Side-chain substitutions in a minibinder against a bacterial DUF2282 domain-containing protein

The binder covered a largely hydrophobic surface of its target, a bacterial DUF2282 domain-containing protein. The site comprised a helix bearing exposed phenylalanines, the loop leading into it, and neighbouring strands with a leucine-bearing turn.

Target sequence: MRWALKLLTVAVALGLPLSANASQCIKAGGWGTGALESFASFMSEAAMKNSAKARLGDAVKIGPAKTKCEIKGLLYECNSSAKACK

Starting binder, a helical protein of 91 residues: DELWNLYLKRAISERLSIVRLVKNGEMSREFARRLARKMAHEPPIPARAKIKMSDKHKRIKERFMAIVDGDEDDEDALEEAFEALLAELDQ

This is the structural model for those sequences.
Amino acid sequence: MRWALKLLTVAVALGLPLSANASQCIKAGGWGTGALESFASFMSEAAMKNSAKARLGDAVKIGPAKTKCEIKGLLYECNSSAKACK
Amino acid sequence: DELWNLYLKRAISERLSIVRLVKNGEMSREFARRLARKMAHEPPIPARAKIKMSDKHKRIKERFMAIVDGDEDDEDALEEAFEALLAELDQ
């Protein structure tokens, strides 16, 4: 009888890792503007990284950024995206 | 003209922001130099727009580019110089 209760306790403890399946990935995005393309690109990447950290925490692993820039009036508008996984 | 005023205010503010990030420890000086070098080699959008620039804006642009192309590494001096340009641009 004693050992049957210990087996149930072990099964419950092993079940807890299913709730830890927060190991997940998102597509993080960000945009930025600037008079200079390199600045707008930098700002879009920073915004993307900050968004990823806000959603998945500071330990998030962020993959290579993909950035597209275009001219909107007198400014560049850049959009960055990356795969972010914790 | 108002378009050039807006563009110069934005461009100078962007360079000032980089200086402040370095001062705050949020950007390394080495990375800031690489970013500034890329920015210095970019063709300005207003040149493609061919909008006439006033004498006031020409003088401010010339001083801005002299700082950008210069050798000043002191973040406090750079901040003060860019702030002075912004103040002159606003009057």

None of these binders was made or assayed; structures and outcomes alike were computed. Each variant was built on, and compared with, the best design up to that point, called the current lead.

1. The L35->I variant's predicted grip on the target was about as tight as before. In the binder's second helix, leucine had rested against target S38 and F42, and its branched isomer kept only F42. The contact with the serine appeared dispensable, but the starting design remained the current lead.

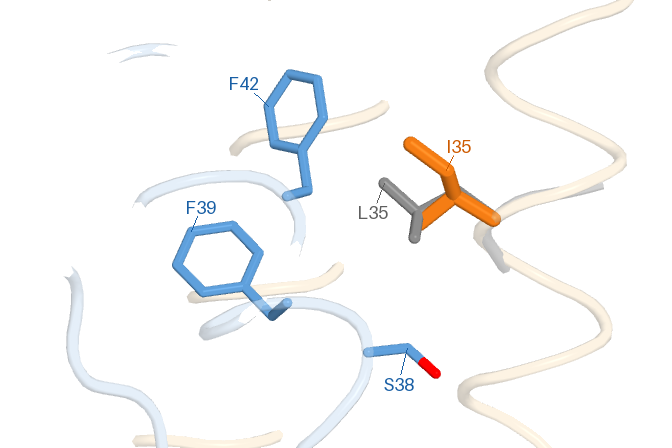
Binder L35->I beside target S38, F39 and F42, with the old side chain gray, the new one orange and target residues blue. Each close-up shows one of several predicted models, with close polar atoms joined by dashes; some don't hold up in repeat predictions, and the text doesn't count them.

2. With E42->N, the current lead was predicted to remain the better binder. From a binder loop, glutamate had hydrogen-bonded to the backbone of target E37 and S38 and to the S38 side chain. The variant could not be placed reliably on the target. Asparagine, shorter and uncharged, probably could not sustain those bonds.

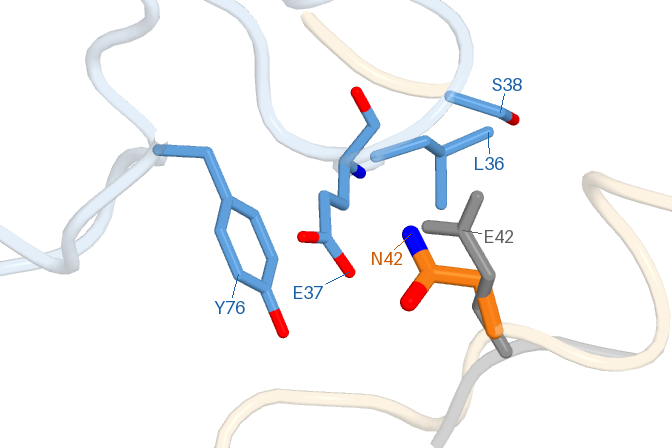
Binder E42->N with target L36, E37, S38 and Y76.

3. When it came to S17->Y, modelled binding got better. Serine in the binder's first helix had touched only target F39, whereas tyrosine reached M43 as well. Covering more of this hydrophobic helix face with a ring apparently outweighed the loss of packing between binder E42 and target S38. The variant became the current lead.

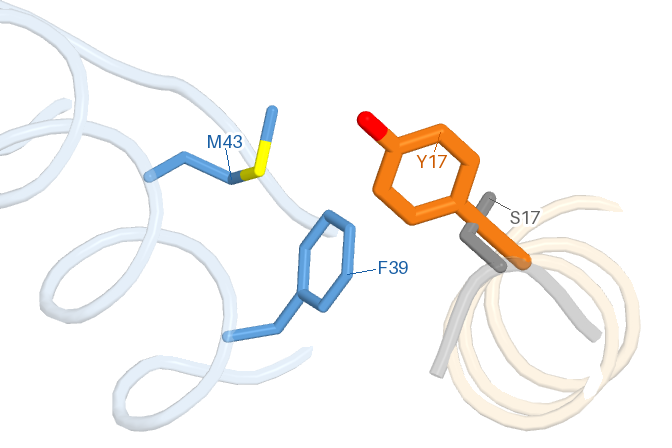
Binder S17->Y beside target F39 and M43.

4. In the M39->W variant, predicted recognition of the target was poorer than in the current lead. Both side chains lay against target L36 and F39 from the second helix, and a hydrogen bond to target S38 persisted, though no longer from the binder's backbone. Such similar contacts explained little; flexible methionine may have fitted better than a bulky, rigid indole.

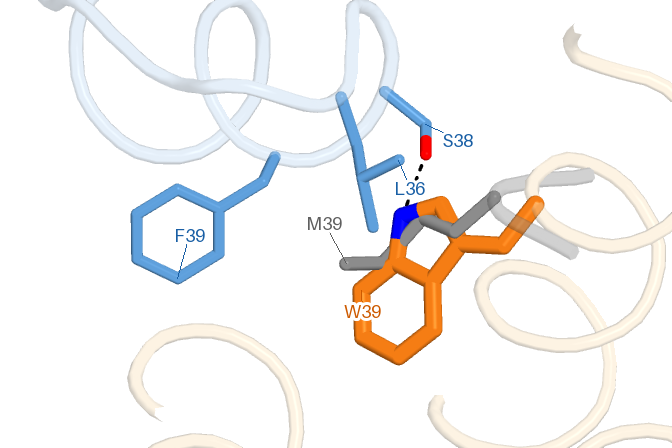
Binder M39->W near target L36, S38 and F39, with the old binder laid onto the new pose.

5. For the K38->Y variant, computed binding was far weaker than that of the current lead. Lysine in the second helix had leaned against target S38, and with tyrosine no dependable bound arrangement emerged. A broad ring may have been hard to accommodate where a slender, charged chain had sat.

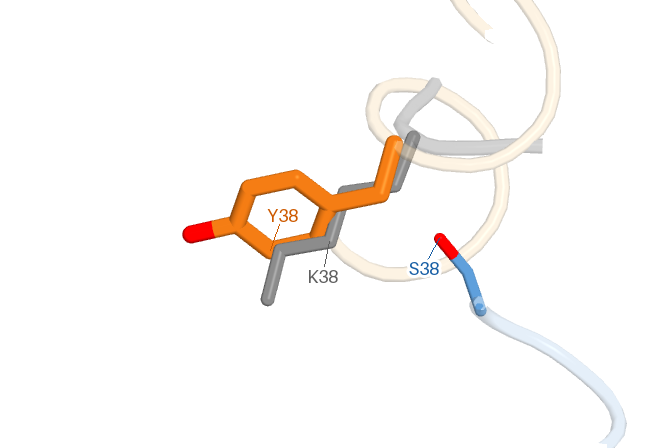
Binder K38->Y next to target S38.

6. The F64->R variant's grip was predicted to be tighter than before. Phenylalanine in the binder's fourth helix had made no lasting contact with the target, and arginine only grazed target L36. So light a touch hardly accounted for the gain, which may have arisen indirectly through the binder's fold or charge. The substitution was carried forward alongside Y17.

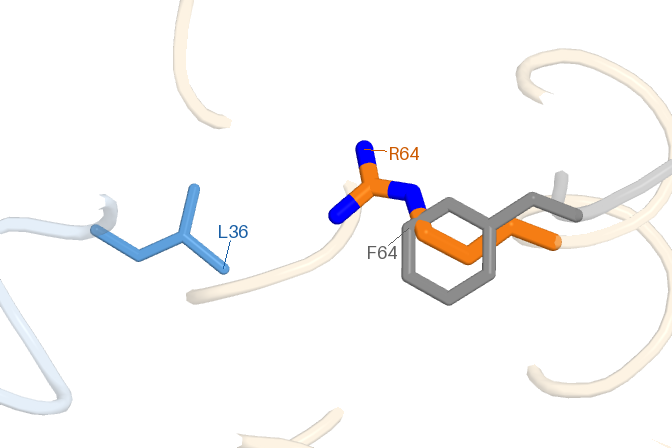
Binder F64->R and target L36.

7. With I45->P, the current lead was roughly matched in predicted binding. Isoleucine in the third helix had nestled among target I71, L74, L75 and Y76, while proline merely brushed I71 and Y76. Binder R48 traded its hydrogen bond to target Y76 for one to the L74 backbone, which perhaps offset the lost packing. Isoleucine was retained.

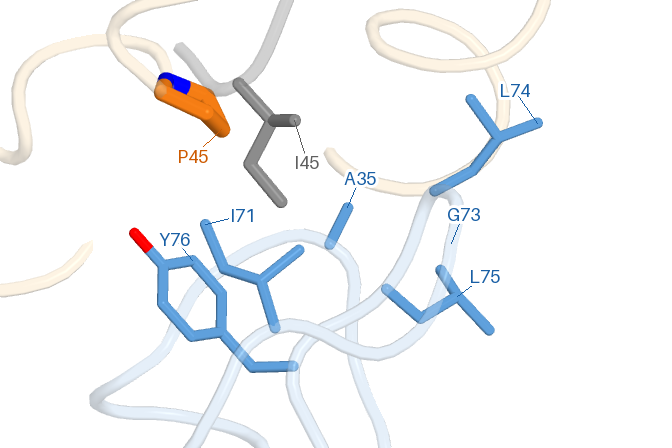
Binder I45->P with target I71, L74, L75 and Y76.

8. As for E14->G, computed binding got much worse. Glutamate in the first helix had lain against target G34, A35 and F39 and hydrogen-bonded to the backbone of A35 and L36. A carboxylate is well suited to exposed backbone NH groups in a loop. Glycine removed that likely anchor and may also have loosened the helix; the variant's position on the target was uncertain.

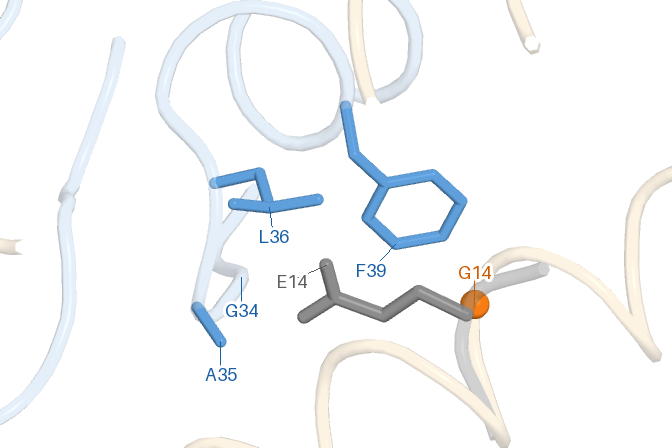
Binder E14->G beside target G34, A35, L36 and F39.

9. In the E14->H variant, modelled recognition was far poorer than in the current lead. Histidine kept a hydrogen bond to the target A35 backbone and contact with F39, but lost the bond to L36 and the packing against G34 and A35. Binder A11 also parted from target L36. Polarity alone seemed insufficient to replace glutamate's shape and charge.

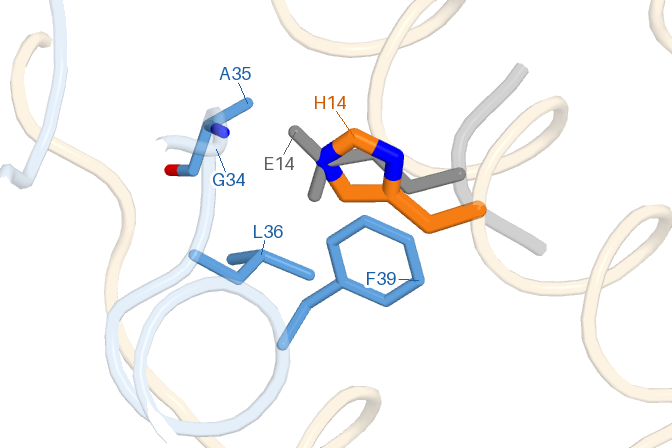
Binder E14->H beside target G34, A35, L36 and F39.

10. The K38->H variant's expected binding was weaker than that of the current lead. Histidine only skimmed target S38, against which lysine had packed. The shorter ring probably lacked lysine's reach, and it would also have carried less positive charge.

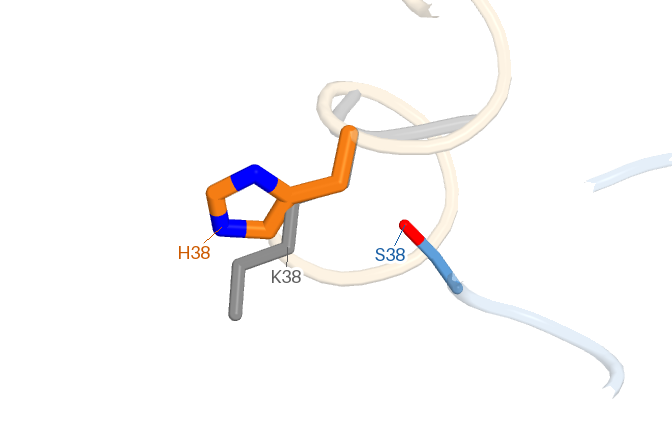
Binder K38->H next to target S38.

11. The Y7->R variant's predicted grip was much looser than before. Arginine in the first helix preserved tyrosine's contact with target A35, and added packing against target L74 and a hydrogen bond to its backbone. However, binder I45 lost its hold on target I71, L74 and L75. The new contacts apparently could not make up for the missing ring and the rearrangement nearby.

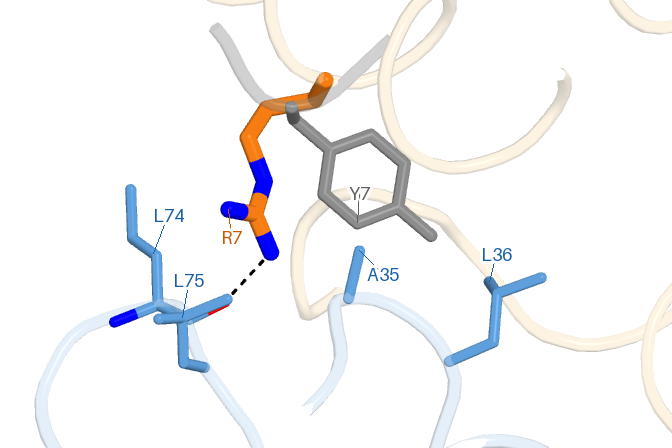
Binder Y7->R with target A35, L36, L74 and L75.

12. With Y17->L, the current lead stayed by far the better binder in the predictions. Tyrosine had spanned target F39 and M43, whereas the leucine variant gave no trustworthy complex. Hydrophobicity alone seemed inadequate here, and the length and flat face of a ring probably mattered.

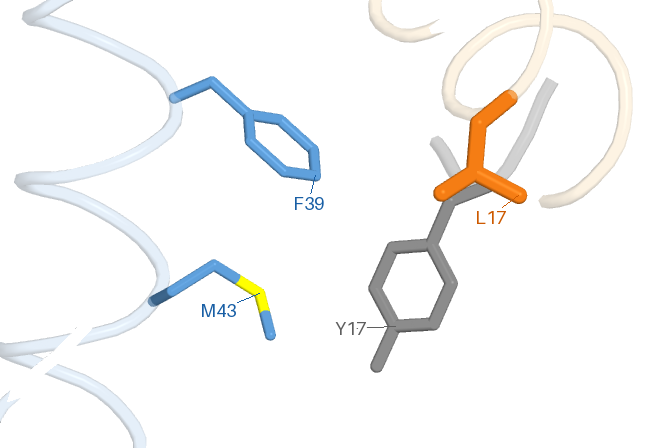
Binder Y17->L beside target F39 and M43.

13. When it came to I18->V, predicted binding improved. Isoleucine in the first helix had touched target F39 and F42, and the smaller valine kept only F39. Meanwhile, binder Y7 gained a hydrogen bond to the target A35 backbone, suggesting that trimming the side chain let the helix settle more favorably. V18 joined Y17 and R64 in the current lead.

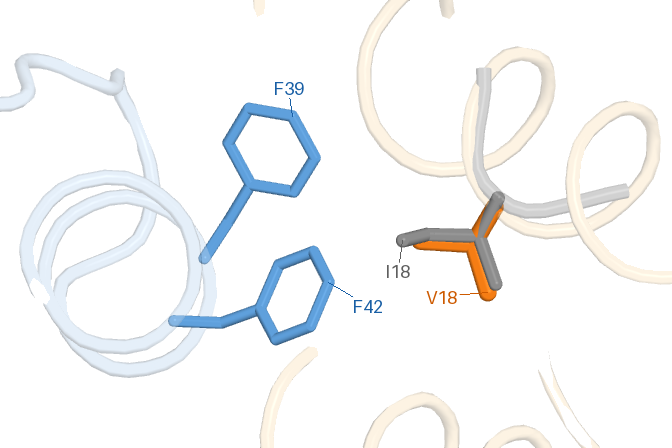
Binder I18->V near target F39 and F42.

14. In the I45->P variant of this new lead, computed recognition was far poorer. Proline gave up isoleucine's hydrophobic cluster for glancing contacts with target A35 and Y76. Binder Y7 lost its bond to target A35, while binder K38 and P46 left target S38 and L74, respectively. This time binder R48 gained no new bond. A substitution tolerated in one background thus appeared costly in a nearly identical one.

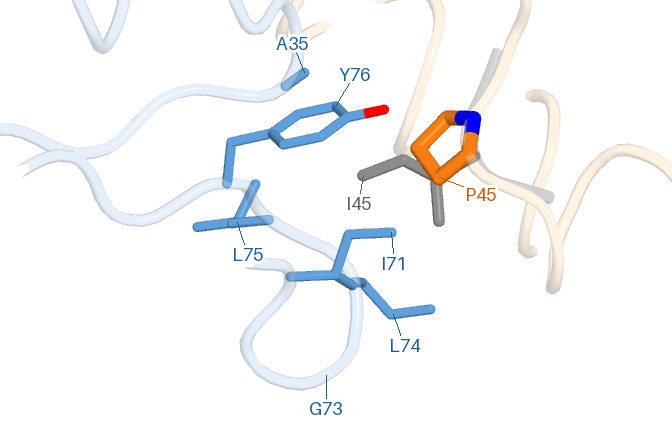
Binder I45->P with target A35, I71, L74, L75 and Y76.

15. For the Y7->V variant, modelled binding was much weaker than that of the current lead. Valine touched target L74 but lost both the packing and the hydrogen bond at target A35, presumably for want of length and a hydroxyl. Binder P46 also left target L74, and binder E42 came close to the similarly negative target E37.

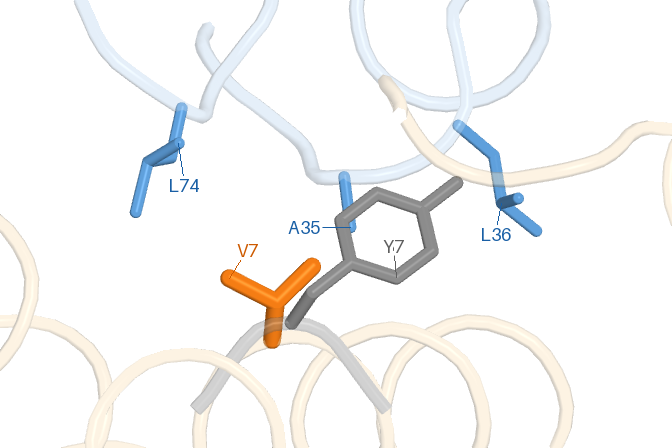
Binder Y7->V with target A35, L36 and L74.

16. The Y17->F variant's computed grip was looser than before. The ring still met target F39 and M43, and binder E42 regained packing against target S38. However, the hydrogen bonds from binder Y7 to target A35 and binder R48 to target Y76 disappeared, as did binder P46's contact with target L74. The hydroxyl had no evident partner, so its benefit may have been indirect.

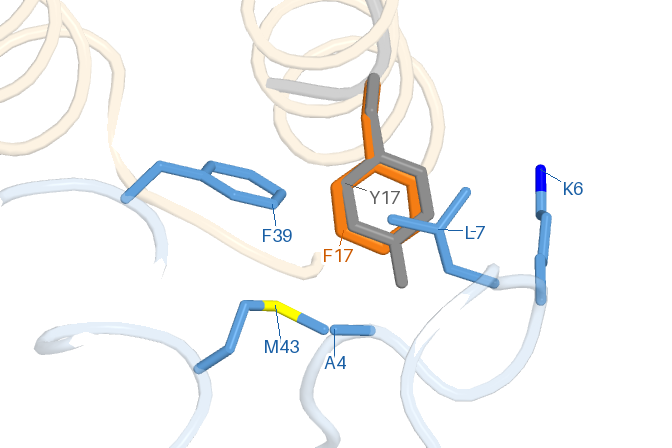
Binder Y17->F near target F39 and M43, with the old binder laid onto the new pose.

17. With R64->F, the current lead was predicted to be much the better binder. The restored phenylalanine made no stable target contact, and arginine's faint touch on target L36 was gone. Binder Y7 lost its bond to target A35, and binder A11 its contact with L36, hinting that arginine helped seat the first helix against this loop.

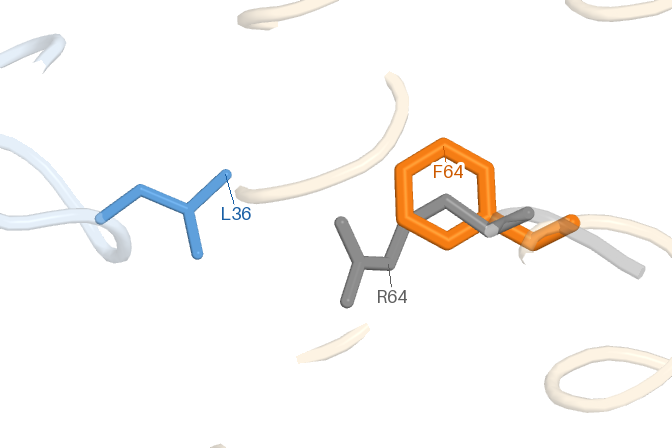
Binder R64->F and target L36.

18. As for K38->V, expected binding got far worse. Valine still met target S38, and the only contact lost was between binder P46 and target L74, which left the size of the drop unexplained. Together with the tyrosine and histidine variants, this suggested a need for lysine's charge, flexibility or compatibility with a helix.

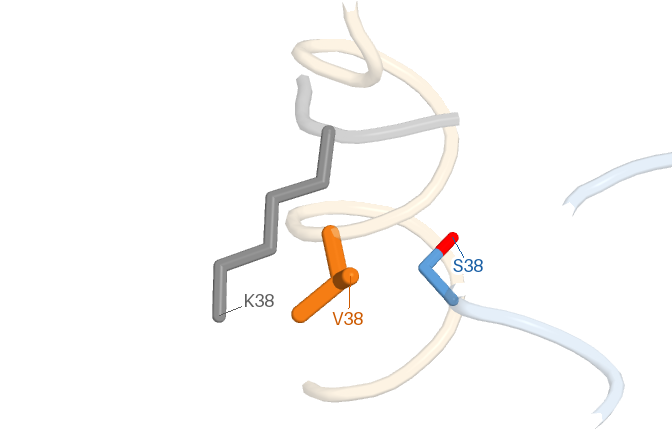
Binder K38->V next to target S38.

19. In the F31->Y variant, predicted recognition was far poorer than in the current lead. Either ring contacted target F42 from the second helix, but binder R10 lost its hydrogen bond to the target T33 backbone. The added hydroxyl may have been unwelcome in hydrophobic surroundings, although the local contacts did not show why.

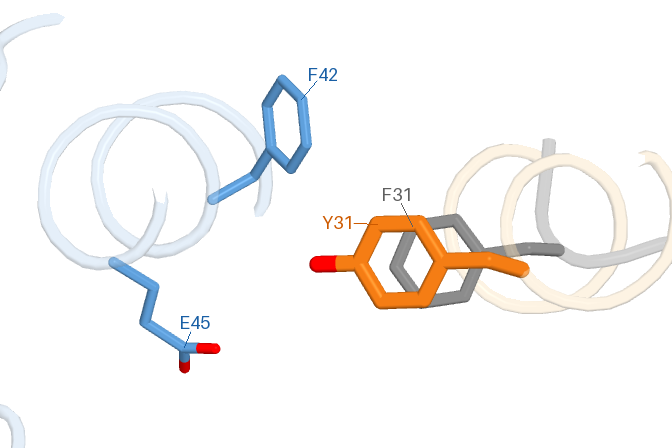
Binder F31->Y beside target F42 and E45.

The best design overall was variant 13, which carried S17->Y + I18->V + F64->R. It was predicted to bind far better than the starting design, and its interface was modelled with confidence.

Final sequence: DELWNLYLKRAISERLYVVRLVKNGEMSREFARRLARKMAHEPPIPARAKIKMSDKHKRIKERRMAIVDGDEDDEDALEEAFEALLAELDQ

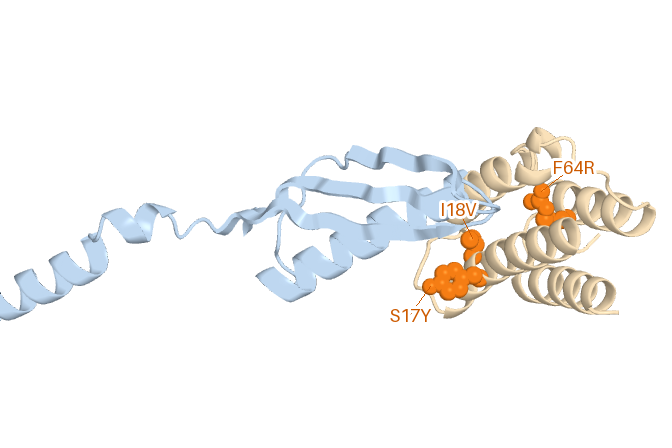
The whole final complex, with the target pale blue, the binder pale orange and side chains that differ from the start as orange spheres.

For this target, the predictions favored hydrogen bonds to exposed backbone, flanked by closely fitted hydrophobic contacts. Glutamates at binder positions 14 and 42 held the target backbone from A35 to S38, supported by tyrosine at binder position 7. Binder R10 and R48 bonded to target T33 and Y76, respectively, though neither was varied.

Over target F39, F42 and M43, the preferred binder residues were tyrosine at 17, the small valine at 18, phenylalanine at 31 and flexible methionine at 39, with either leucine or isoleucine at 35. Binder I45 was the safer choice for the patch around target L74. Long, positively charged side chains were favored at binder positions 38 and 64, despite their modest contacts.

The predictions argued against shortening or neutralizing the glutamates, replacing either interface tyrosine, enlarging binder residue 39, adding a hydroxyl at 31 or placing proline at 45. They also favored judging each substitution across the whole interface, since several that kept their own contacts cost others some distance away.